Designing an antibody against ribosomal protein bL21

A glutamate on one strand of bL21, a protein of the large ribosomal subunit, meets the starting antibody in two ways: its side chain forms a salt bridge and its backbone makes a hydrogen bond. All structures here are models, and whether a replacement strengthens, weakens or preserves binding is decided by computation, not measurement.

The target sequence is: MFAIIQTGGKQYRVSEGDVIRVESLQGEAGDKVELKALFVGGEQTVFGEDAGKYTVQAEVVEHGRGKKIYIRKYKSGVQYRRRTGHRQNFTAIKILGIQG

The starting antibody Fv is: VH: EVQLQQSGPELVQPGASVKISCKTSGYDISIYWIHWVKQSHGKSLEWIGGINMKDGYTSYKQSFKDKATLTVDKSSSTAYMELNSLTSEDSAVYYCATHRFAYWGQGTLVTVSA VL: DILLTQSPAILSVSPGERVSFSCRASQSVLSNLHWFQQRINGSPRLLIEYATELASGIPSRFSGSGSGTDFTLTINSVESEDIADYYCQQVLWTPKTFGSGTKLEIK

In silico complex, binder last:
Amino acid sequence: MFAIIQTGGKQYRVSEGDVIRVESLQGEAGDKVELKALFVGGEQTVFGEDAGKYTVQAEVVEHGRGKKIYIRKYKSGVQYRRRTGHRQNFTAIKILGIQG
Amino acid sequence: EVQLQQSGPELVQPGASVKISCKTSGYDISIYWIHWVKQSHGKSLEWIGGINMKDGYTSYKQSFKDKATLTVDKSSSTAYMELNSLTSEDSAVYYCATHRFAYWGQGTLVTVSA
Amino acid sequence: DILLTQSPAILSVSPGERVSFSCRASQSVLSNLHWFQQRINGSPRLLIEYATELASGIPSRFSGSGSGTDFTLTINSVESEDIADYYCQQVLWTPKTFGSGTKLEIK
Repeated sequence: MFAIIQTGGKQYRVSEGDVIRVESLQGEAGDKVELKALFVGGEQTVFGEDAGKYTVQAEVVEHGRGKKIYIRKYKSGVQYRRRTGHRQNFTAIKILGIQG
Repeated sequence: EVQLQQSGPELVQPGASVKISCKTSGYDISIYWIHWVKQSHGKSLEWIGGINMKDGYTSYKQSFKDKATLTVDKSSSTAYMELNSLTSEDSAVYYCATHRFAYWGQGTLVTVSA
Repeated sequence: DILLTQSPAILSVSPGERVSFSCRASQSVLSNLHWFQQRINGSPRLLIEYATELASGIPSRFSGSGSGTDFTLTINSVESEDIADYYCQQVLWTPKTFGSGTKLEIK
């Protein structure tokens, strides 16, 4: 069984036991959250519009930032390094269950 | 239509226990979650916890973990909440509600008197 | 636990006026906020779910807005039957929590 959840303007396909990185949530590690399921499906059944009857229980695992990606720029006759990092703040959550 | 029918009012002594029932009817799609909510007189609503009617999985507010016990009888479509070691602080109206809080029981008044 | 602060505690308005109820969360609940009406001696009644979605059977004079930490319930033309207490509830974080309530009075 899996669900599609939406948080931080993005959708995620999740199953019990998954650890996923979502747009940052406030809260401490160990805090429990419940997310609305947009879709619930599985190899056995697809619930479609009945997905609103389900909730996805999750636990905050950690907060973090992604690795920086360094971008170098060069000019004719001059070499310089410009540190341009792209980091995405995230919250890792563990999916505890999909309950309908 | 979905209906939640709660057991009647209780007048009990300090230190006793009480068990409130919430019988569900009308909505098949397996009302999967029943939540319990406390409302002290003149005060706001406080979530106690919830129980999954299908498998009995429970979630509690930490302050109620040692006060309330949620159970389910699937054969009668009835959820129960037992409150133990009652004190005057437990005097309140107690509601049951469906998983998205769309339907509520009528409330059960519990009065703990000295 | 997420604190929901409702203001003001009491609203007193005349029939037909537009009224707004405020709910502020101590941290983001995204759009996971519900609004309830409770008439005297009644059970809570769901008005708005997920910040903006009108619940089944609720008159269109009720609407909800906001996300994150600041939320508003609006009645665009108050009727006498709207005399009640109004509560917000967040359902993102466990434990679920309710606001302190706002009492609506009709002059």

Numbering runs sequentially along each chain, and the glutamate is target Glu34. Light CDR3 lies along its strand, while the heavy chain reaches target Gly52, Lys53 and the terminal Gln99 and Gly100. Each candidate is made from, and compared with, the reference: the best design so far, initially the starting antibody.

We begin with light Leu30Tyr/Leu92Val. Leu30, in CDR1, rests against target Leu25, and Leu92, in CDR3, makes the backbone hydrogen bond to target Glu34. As a result of the pair, much predicted affinity is lost. No reliable binding arrangement emerges. A bulky ring may crowd target Leu25, or valine may fit poorly beside the strand; the effects cannot be separated.

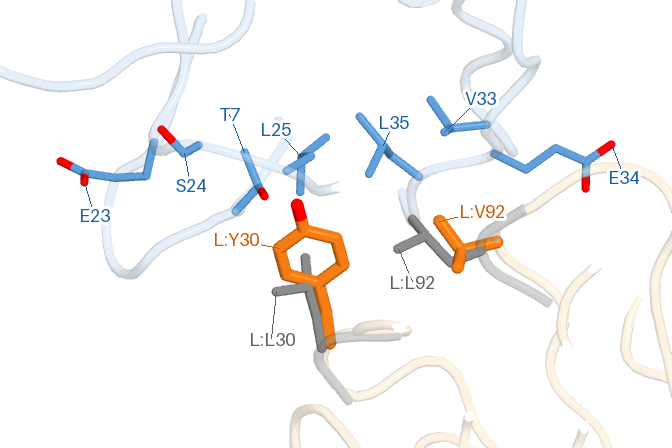
Light Leu30Tyr/Leu92Val is overlaid on the reference pose near target Leu25, Val33 and Glu34, with old side chains gray, new ones orange and target residues blue. These views use one predicted model apiece and draw its polar contacts as dashes; the discussion ignores those that don't recur across predictions.

Light Gln27Ser/Leu30Gly shortens two CDR1 residues that touch target Gln26 and Leu25, respectively. The pair is evaluated for binding, and the computed call is unfavorable. The antibody's placement becomes uncertain, plausibly because both replacements withdraw surface from this target loop.

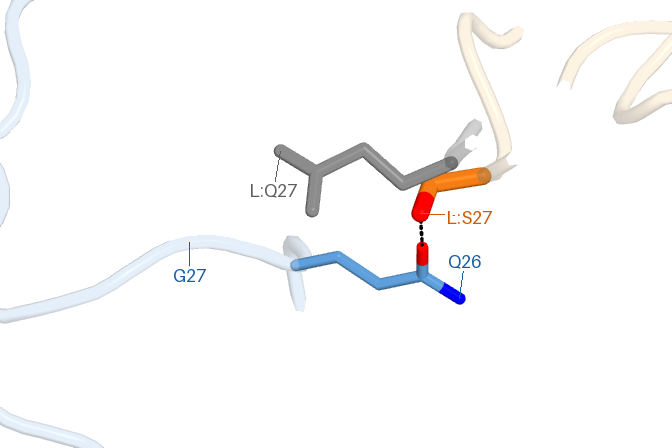
Light Gln27Ser is shown with target Gln26 and Gly27.

The next candidate joins heavy Tyr32Val with light Asn32Arg, both in CDR1 loops. The tyrosine lies against target Gly100, and the asparagine grazes target Glu34. With these introduced, predicted affinity falls sharply. The model settles on no dependable complex. Valine gives up a broad ring, and arginine may bring a long, positive side chain too near target Lys36.

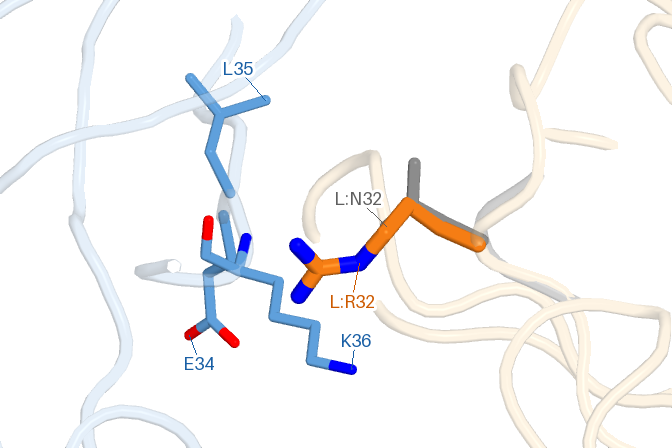
Light Asn32Arg is overlaid on the reference pose beside target Glu34, Leu35 and Lys36.

Light Trp93Tyr alters the CDR3 residue that spreads across target Leu25, Gln26, Gly27, Asp31, Val33 and Val60. This variant is predicted to underperform the reference, and its position on the target is unresolved. Since the replacement stands alone, we can infer that aromatic character is not enough: the patch seems to need tryptophan's larger double ring.

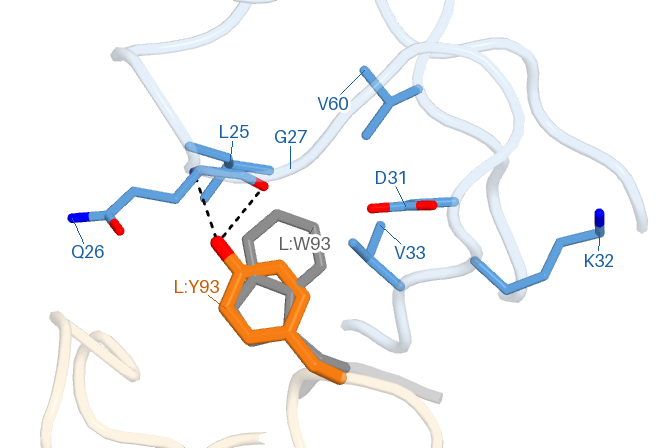
Light Trp93Tyr is shown among target Leu25, Gly27, Val33 and Val60.

Heavy Ile29Gln comes with light Lys96Pro. The CDR1 isoleucine leans on target Lys53, and the CDR3 lysine forms the salt bridge with target Glu34. The result is a large loss of predicted affinity, with no trustworthy pose. Proline cannot pair with a charge and restricts the backbone, although the polar glutamine may also contribute.

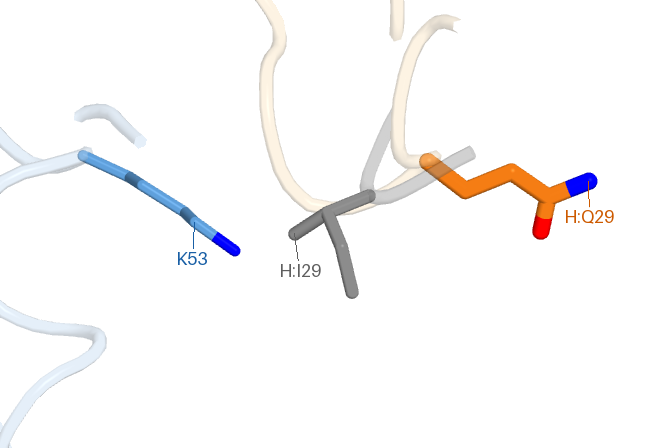
Heavy Ile29Gln is overlaid on the reference pose beside target Lys53.

Light Leu92Gly removes the side chain from the residue whose backbone bonds to target Glu34. The computed verdict on binding is strongly unfavorable, and no clear docking is found. Glycine can still make backbone hydrogen bonds, so the side chain evidently matters, perhaps by filling space and keeping the loop in shape.

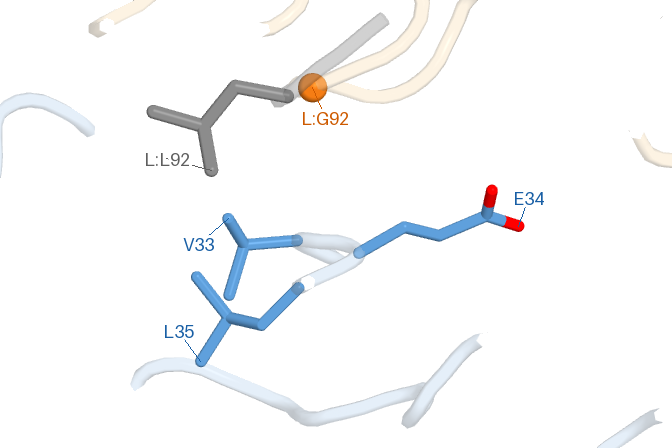
Light Leu92Gly is shown with target Val33, Glu34 and Leu35.

Heavy Asp55Tyr and light Leu92Tyr introduce two rings. The CDR2 aspartate only brushes target Gln99, while the leucine again sits against target Glu34. With both in place, modelled affinity falls. The complex is too uncertain for contacts to be read. A rigid ring may be awkward beside the strand, but either tyrosine could be responsible.

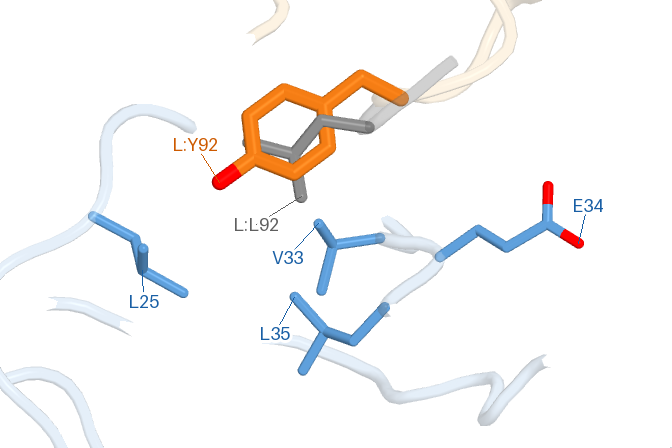
Light Leu92Tyr is shown near target Leu25, Val33, Glu34 and Leu35.

Heavy Ile29Glu with light Lys96Tyr revisits the contact with target Lys53 and the salt bridge to target Glu34. Predicted binding is far below that of the reference, and no convincing arrangement appears. Any attraction between the new glutamate and target Lys53 is apparently insufficient. Both candidates at these positions remove a hydrophobic residue and a positive charge together, so neither loss is isolated.

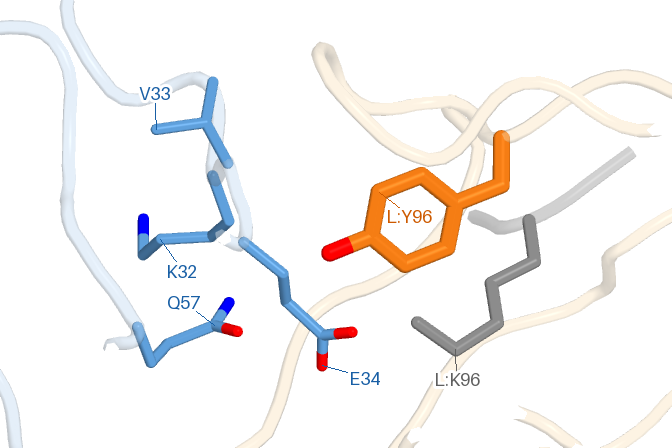
Light Lys96Tyr is shown near target Lys32, Glu34 and Gln57.

Light Ser31Glu/Leu92Met changes a CDR1 serine with no lasting target contact and the leucine backbone-bonded to target Glu34. As a result, considerable predicted affinity is gained, and this candidate becomes the reference. Met92 keeps the backbone bond and now nestles against target Leu25, Val33 and Leu35, whereas light Glu31 finds no steady partner. Heavy Trp33 gains hydrogen bonds to target Gln99 and Gly100, though heavy Asp55 approaches the like-charged target Glu16. Methionine's flexible, unbranched chain probably reaches a hydrophobic patch that leucine misses, but it is not tested apart from the glutamate.

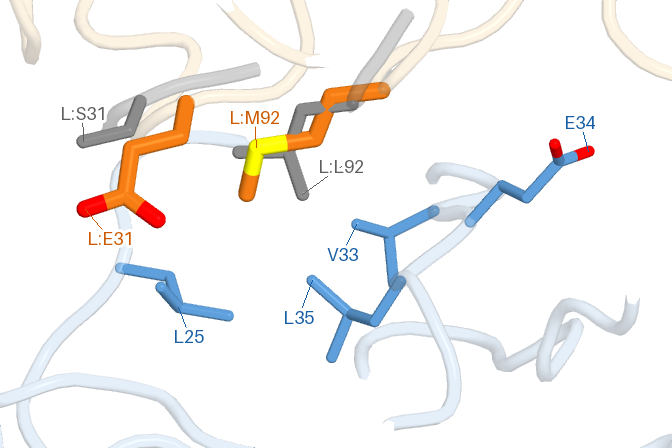
Light Ser31Glu/Leu92Met is shown with target Leu25, Val33, Glu34 and Leu35.

Heavy Ile31Asn replaces a CDR1 residue that just reaches target Gly100. Its predicted effect on binding is judged unfavorable. Asparagine makes the same faint contact, but heavy Asn52 no longer rests on target Gln99 and heavy Asp55 loses a hydrogen bond to it. The cost may therefore be indirect, a shift in CDR2, even though Asp55 also moves away from target Glu16.

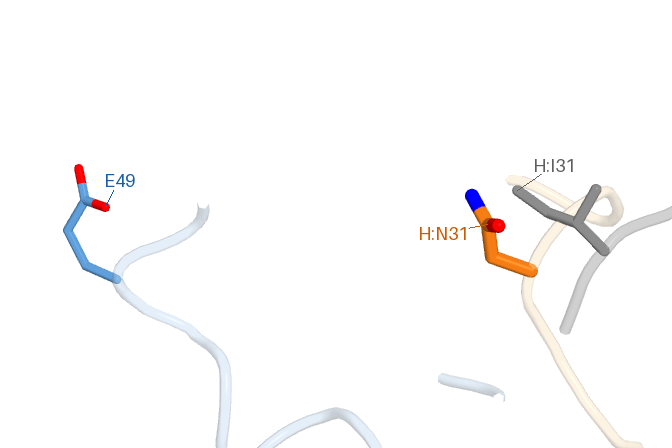
Heavy Ile31Asn is shown with target Glu49.

Light Met92Leu/Trp93Leu changes the neighbors that together cover the hydrophobic surface around target Leu25 and Val33. With two leucines there, computed affinity drops steeply, and the model cannot place the antibody reliably. Hydrophobicity alone seems inadequate; reach and breadth are probably needed too.

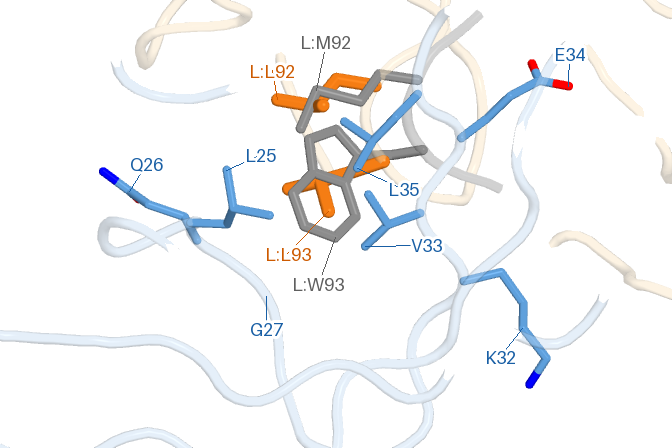
Light Met92Leu/Trp93Leu is shown near target Leu25, Gly27, Val33 and Leu35.

Light Gln27Ser/Met92Ile alters the contact with target Gln26 and the packing on target Leu25, Val33 and Leu35. The variant is expected to bind far less well than the reference, and it has no well-defined pose. Isoleucine branches next to the backbone and may be unable to follow methionine's path, though the shorter serine could share the blame.

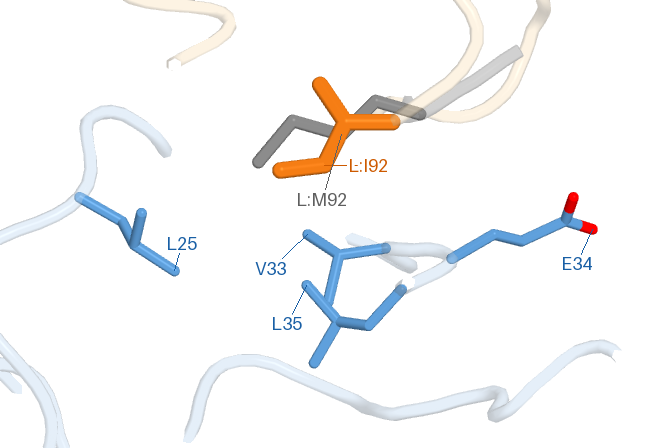
Light Met92Ile is shown with target Leu25, Val33, Glu34 and Leu35.

In heavy Ile31Arg/Arg100Gln, the isoleucine skims target Gly100, and the CDR3 arginine bonds to the backbone of target Gly52 while lying against target Lys53. As a result of the pair, predicted affinity is gained, and both replacements enter the reference. Arg31 lightly touches target Phe47, Tyr54 and Gly100, Gln100 hydrogen-bonds to the backbone of target Lys53, and heavy Asp55 is no longer close to target Glu16. Neutral glutamine may help by retaining a backbone bond without putting a positive charge beside the target's lysine, but the credit cannot be divided.

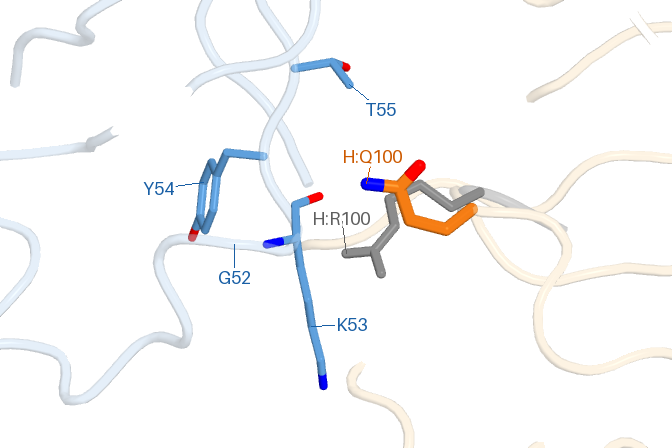
Heavy Arg100Gln is shown with target Gly52, Lys53, Tyr54 and Thr55.

Heavy Lys54Val accompanies light Met92Val. The CDR2 lysine scarcely meets target Met1, while the methionine packs against target Leu25 and Val33. The computed call on binding is very unfavorable, with no credible complex. Short, branched valine at light 92 is the likelier cause, since the lysine has so little contact to lose.

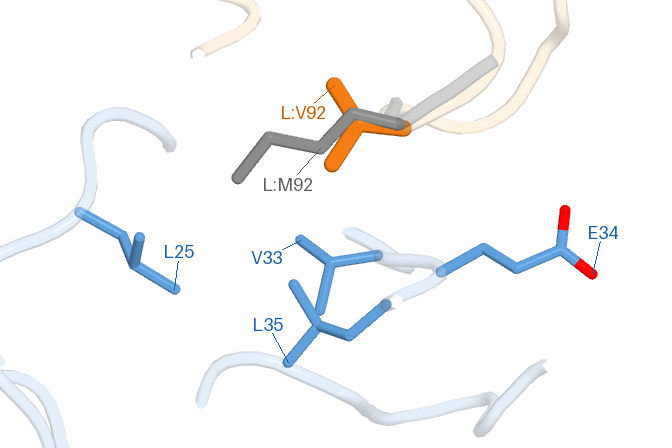
Light Met92Val is shown near target Leu25, Val33, Glu34 and Leu35.

Heavy Arg31Ile with light Gln27Asn changes the slight contacts with target Phe47, Tyr54 and Gly100 and the packing on target Gln26. With these introduced, predicted affinity falls. Asn27 still touches target Gln26, but Ile31 has no persistent contact, and heavy Tyr57 loses a hydrogen bond to the backbone of target Leu96. This hints that arginine's reach is useful, although the shorter asparagine may matter as well.

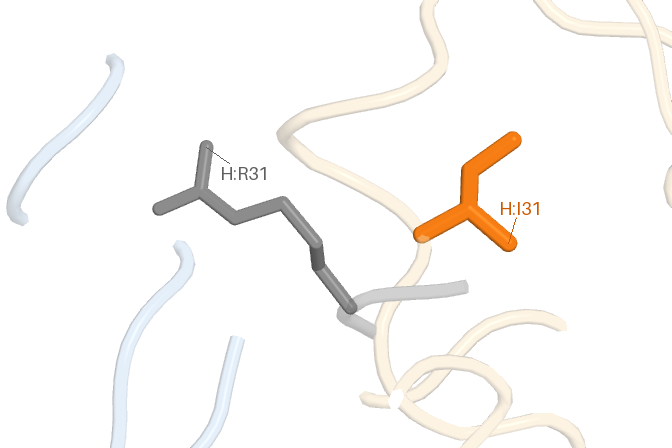
Heavy Arg31Ile is shown with the earlier binder overlaid on the new pose and no target residue near enough to draw.

Light Asn32His changes a residue in marginal contact with target Glu34, Leu35 and Lys36. The variant's predicted binding outperforms the reference, which it now replaces. His32 packs against target Leu35 and hydrogen-bonds to the backbone of target Lys36, and heavy His99 gains a hydrogen bond to target Glu34. A compact, mostly neutral ring seems to supply both packing and polarity, without the length and charge of the arginine tried earlier.

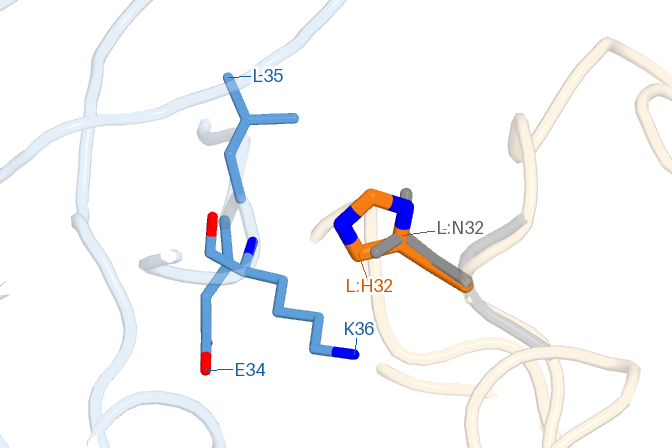
Light Asn32His is shown with target Glu34, Leu35 and Lys36.

Light Gln27Asp/Trp93Asp places acids at the contact with target Gln26 and on the broad patch running from target Leu25 to Val60. As a result, predicted affinity is greatly reduced, and no secure placement remains. Aspartate at 93 probably leaves the hydrophobic surface uncovered and may repel target Asp31, though the replacement at 27 could add to the loss.

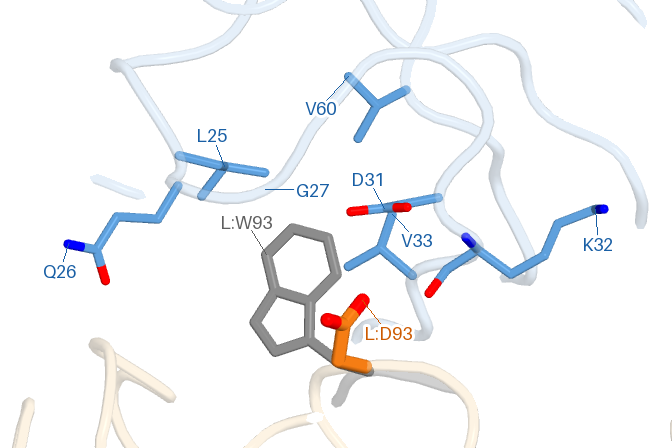
Light Gln27Asp/Trp93Asp is represented by Trp93Asp, overlaid on the reference pose near target Leu25, Asp31, Val33 and Val60.

The best design overall carries heavy Ile31Arg/Arg100Gln and light Ser31Glu/Asn32His/Leu92Met. It has a confidently modelled interface and far better predicted binding than the starting antibody.

Its sequence is: VH: EVQLQQSGPELVQPGASVKISCKTSGYDISRYWIHWVKQSHGKSLEWIGGINMKDGYTSYKQSFKDKATLTVDKSSSTAYMELNSLTSEDSAVYYCATHQFAYWGQGTLVTVSA VL: DILLTQSPAILSVSPGERVSFSCRASQSVLEHLHWFQQRINGSPRLLIEYATELASGIPSRFSGSGSGTDFTLTINSVESEDIADYYCQQVMWTPKTFGSGTKLEIK

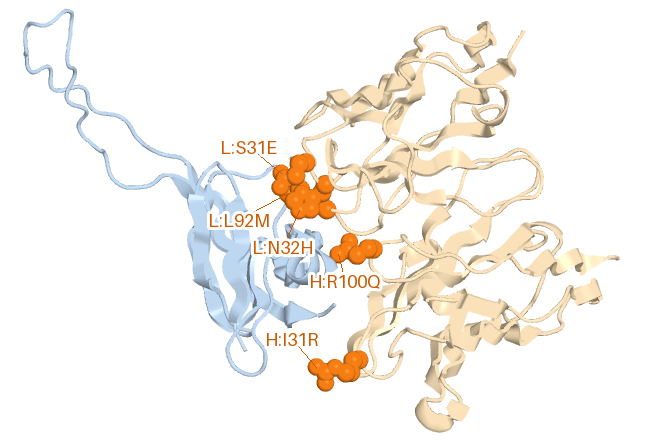
The whole final complex is shown with the target pale blue, the binder pale orange and side chains that differ from the start as orange spheres.

The predictions favor a binder whose light CDR3 lies along the target's Lys32 to Lys36 strand, with backbone hydrogen bonds from light 92 and 94. Beside the strand, they favor a flexible, unbranched hydrophobe, methionine, at light 92 and broad tryptophan at light 93, together covering target Leu25, Val33, Leu35 and Val60. Light 32 is best served by histidine's small polar ring. Complementary charges persist throughout the improvements: light Lys96 for target Glu34, and light Glu53 for target Lys36.

On the heavy chain, the favored design uses neutral glutamine at 100 against the backbone of target Gly52 and Lys53, and long arginine at 31, though these two arrive together. Heavy Tyr32, Trp33, Asn52 and Asp55 hold the target's last two residues with rings and hydrogen bonds, while heavy His99 bonds to target Glu34 and Thr55.

The clearest things to avoid, each predicted from a single replacement, are glycine at light 92, a smaller ring at light 93 and asparagine at heavy 31. Paired replacements also caution against branched or aromatic residues at light 92, arginine at light 32, shortening light Gln27 and giving up the salt bridge to target Glu34.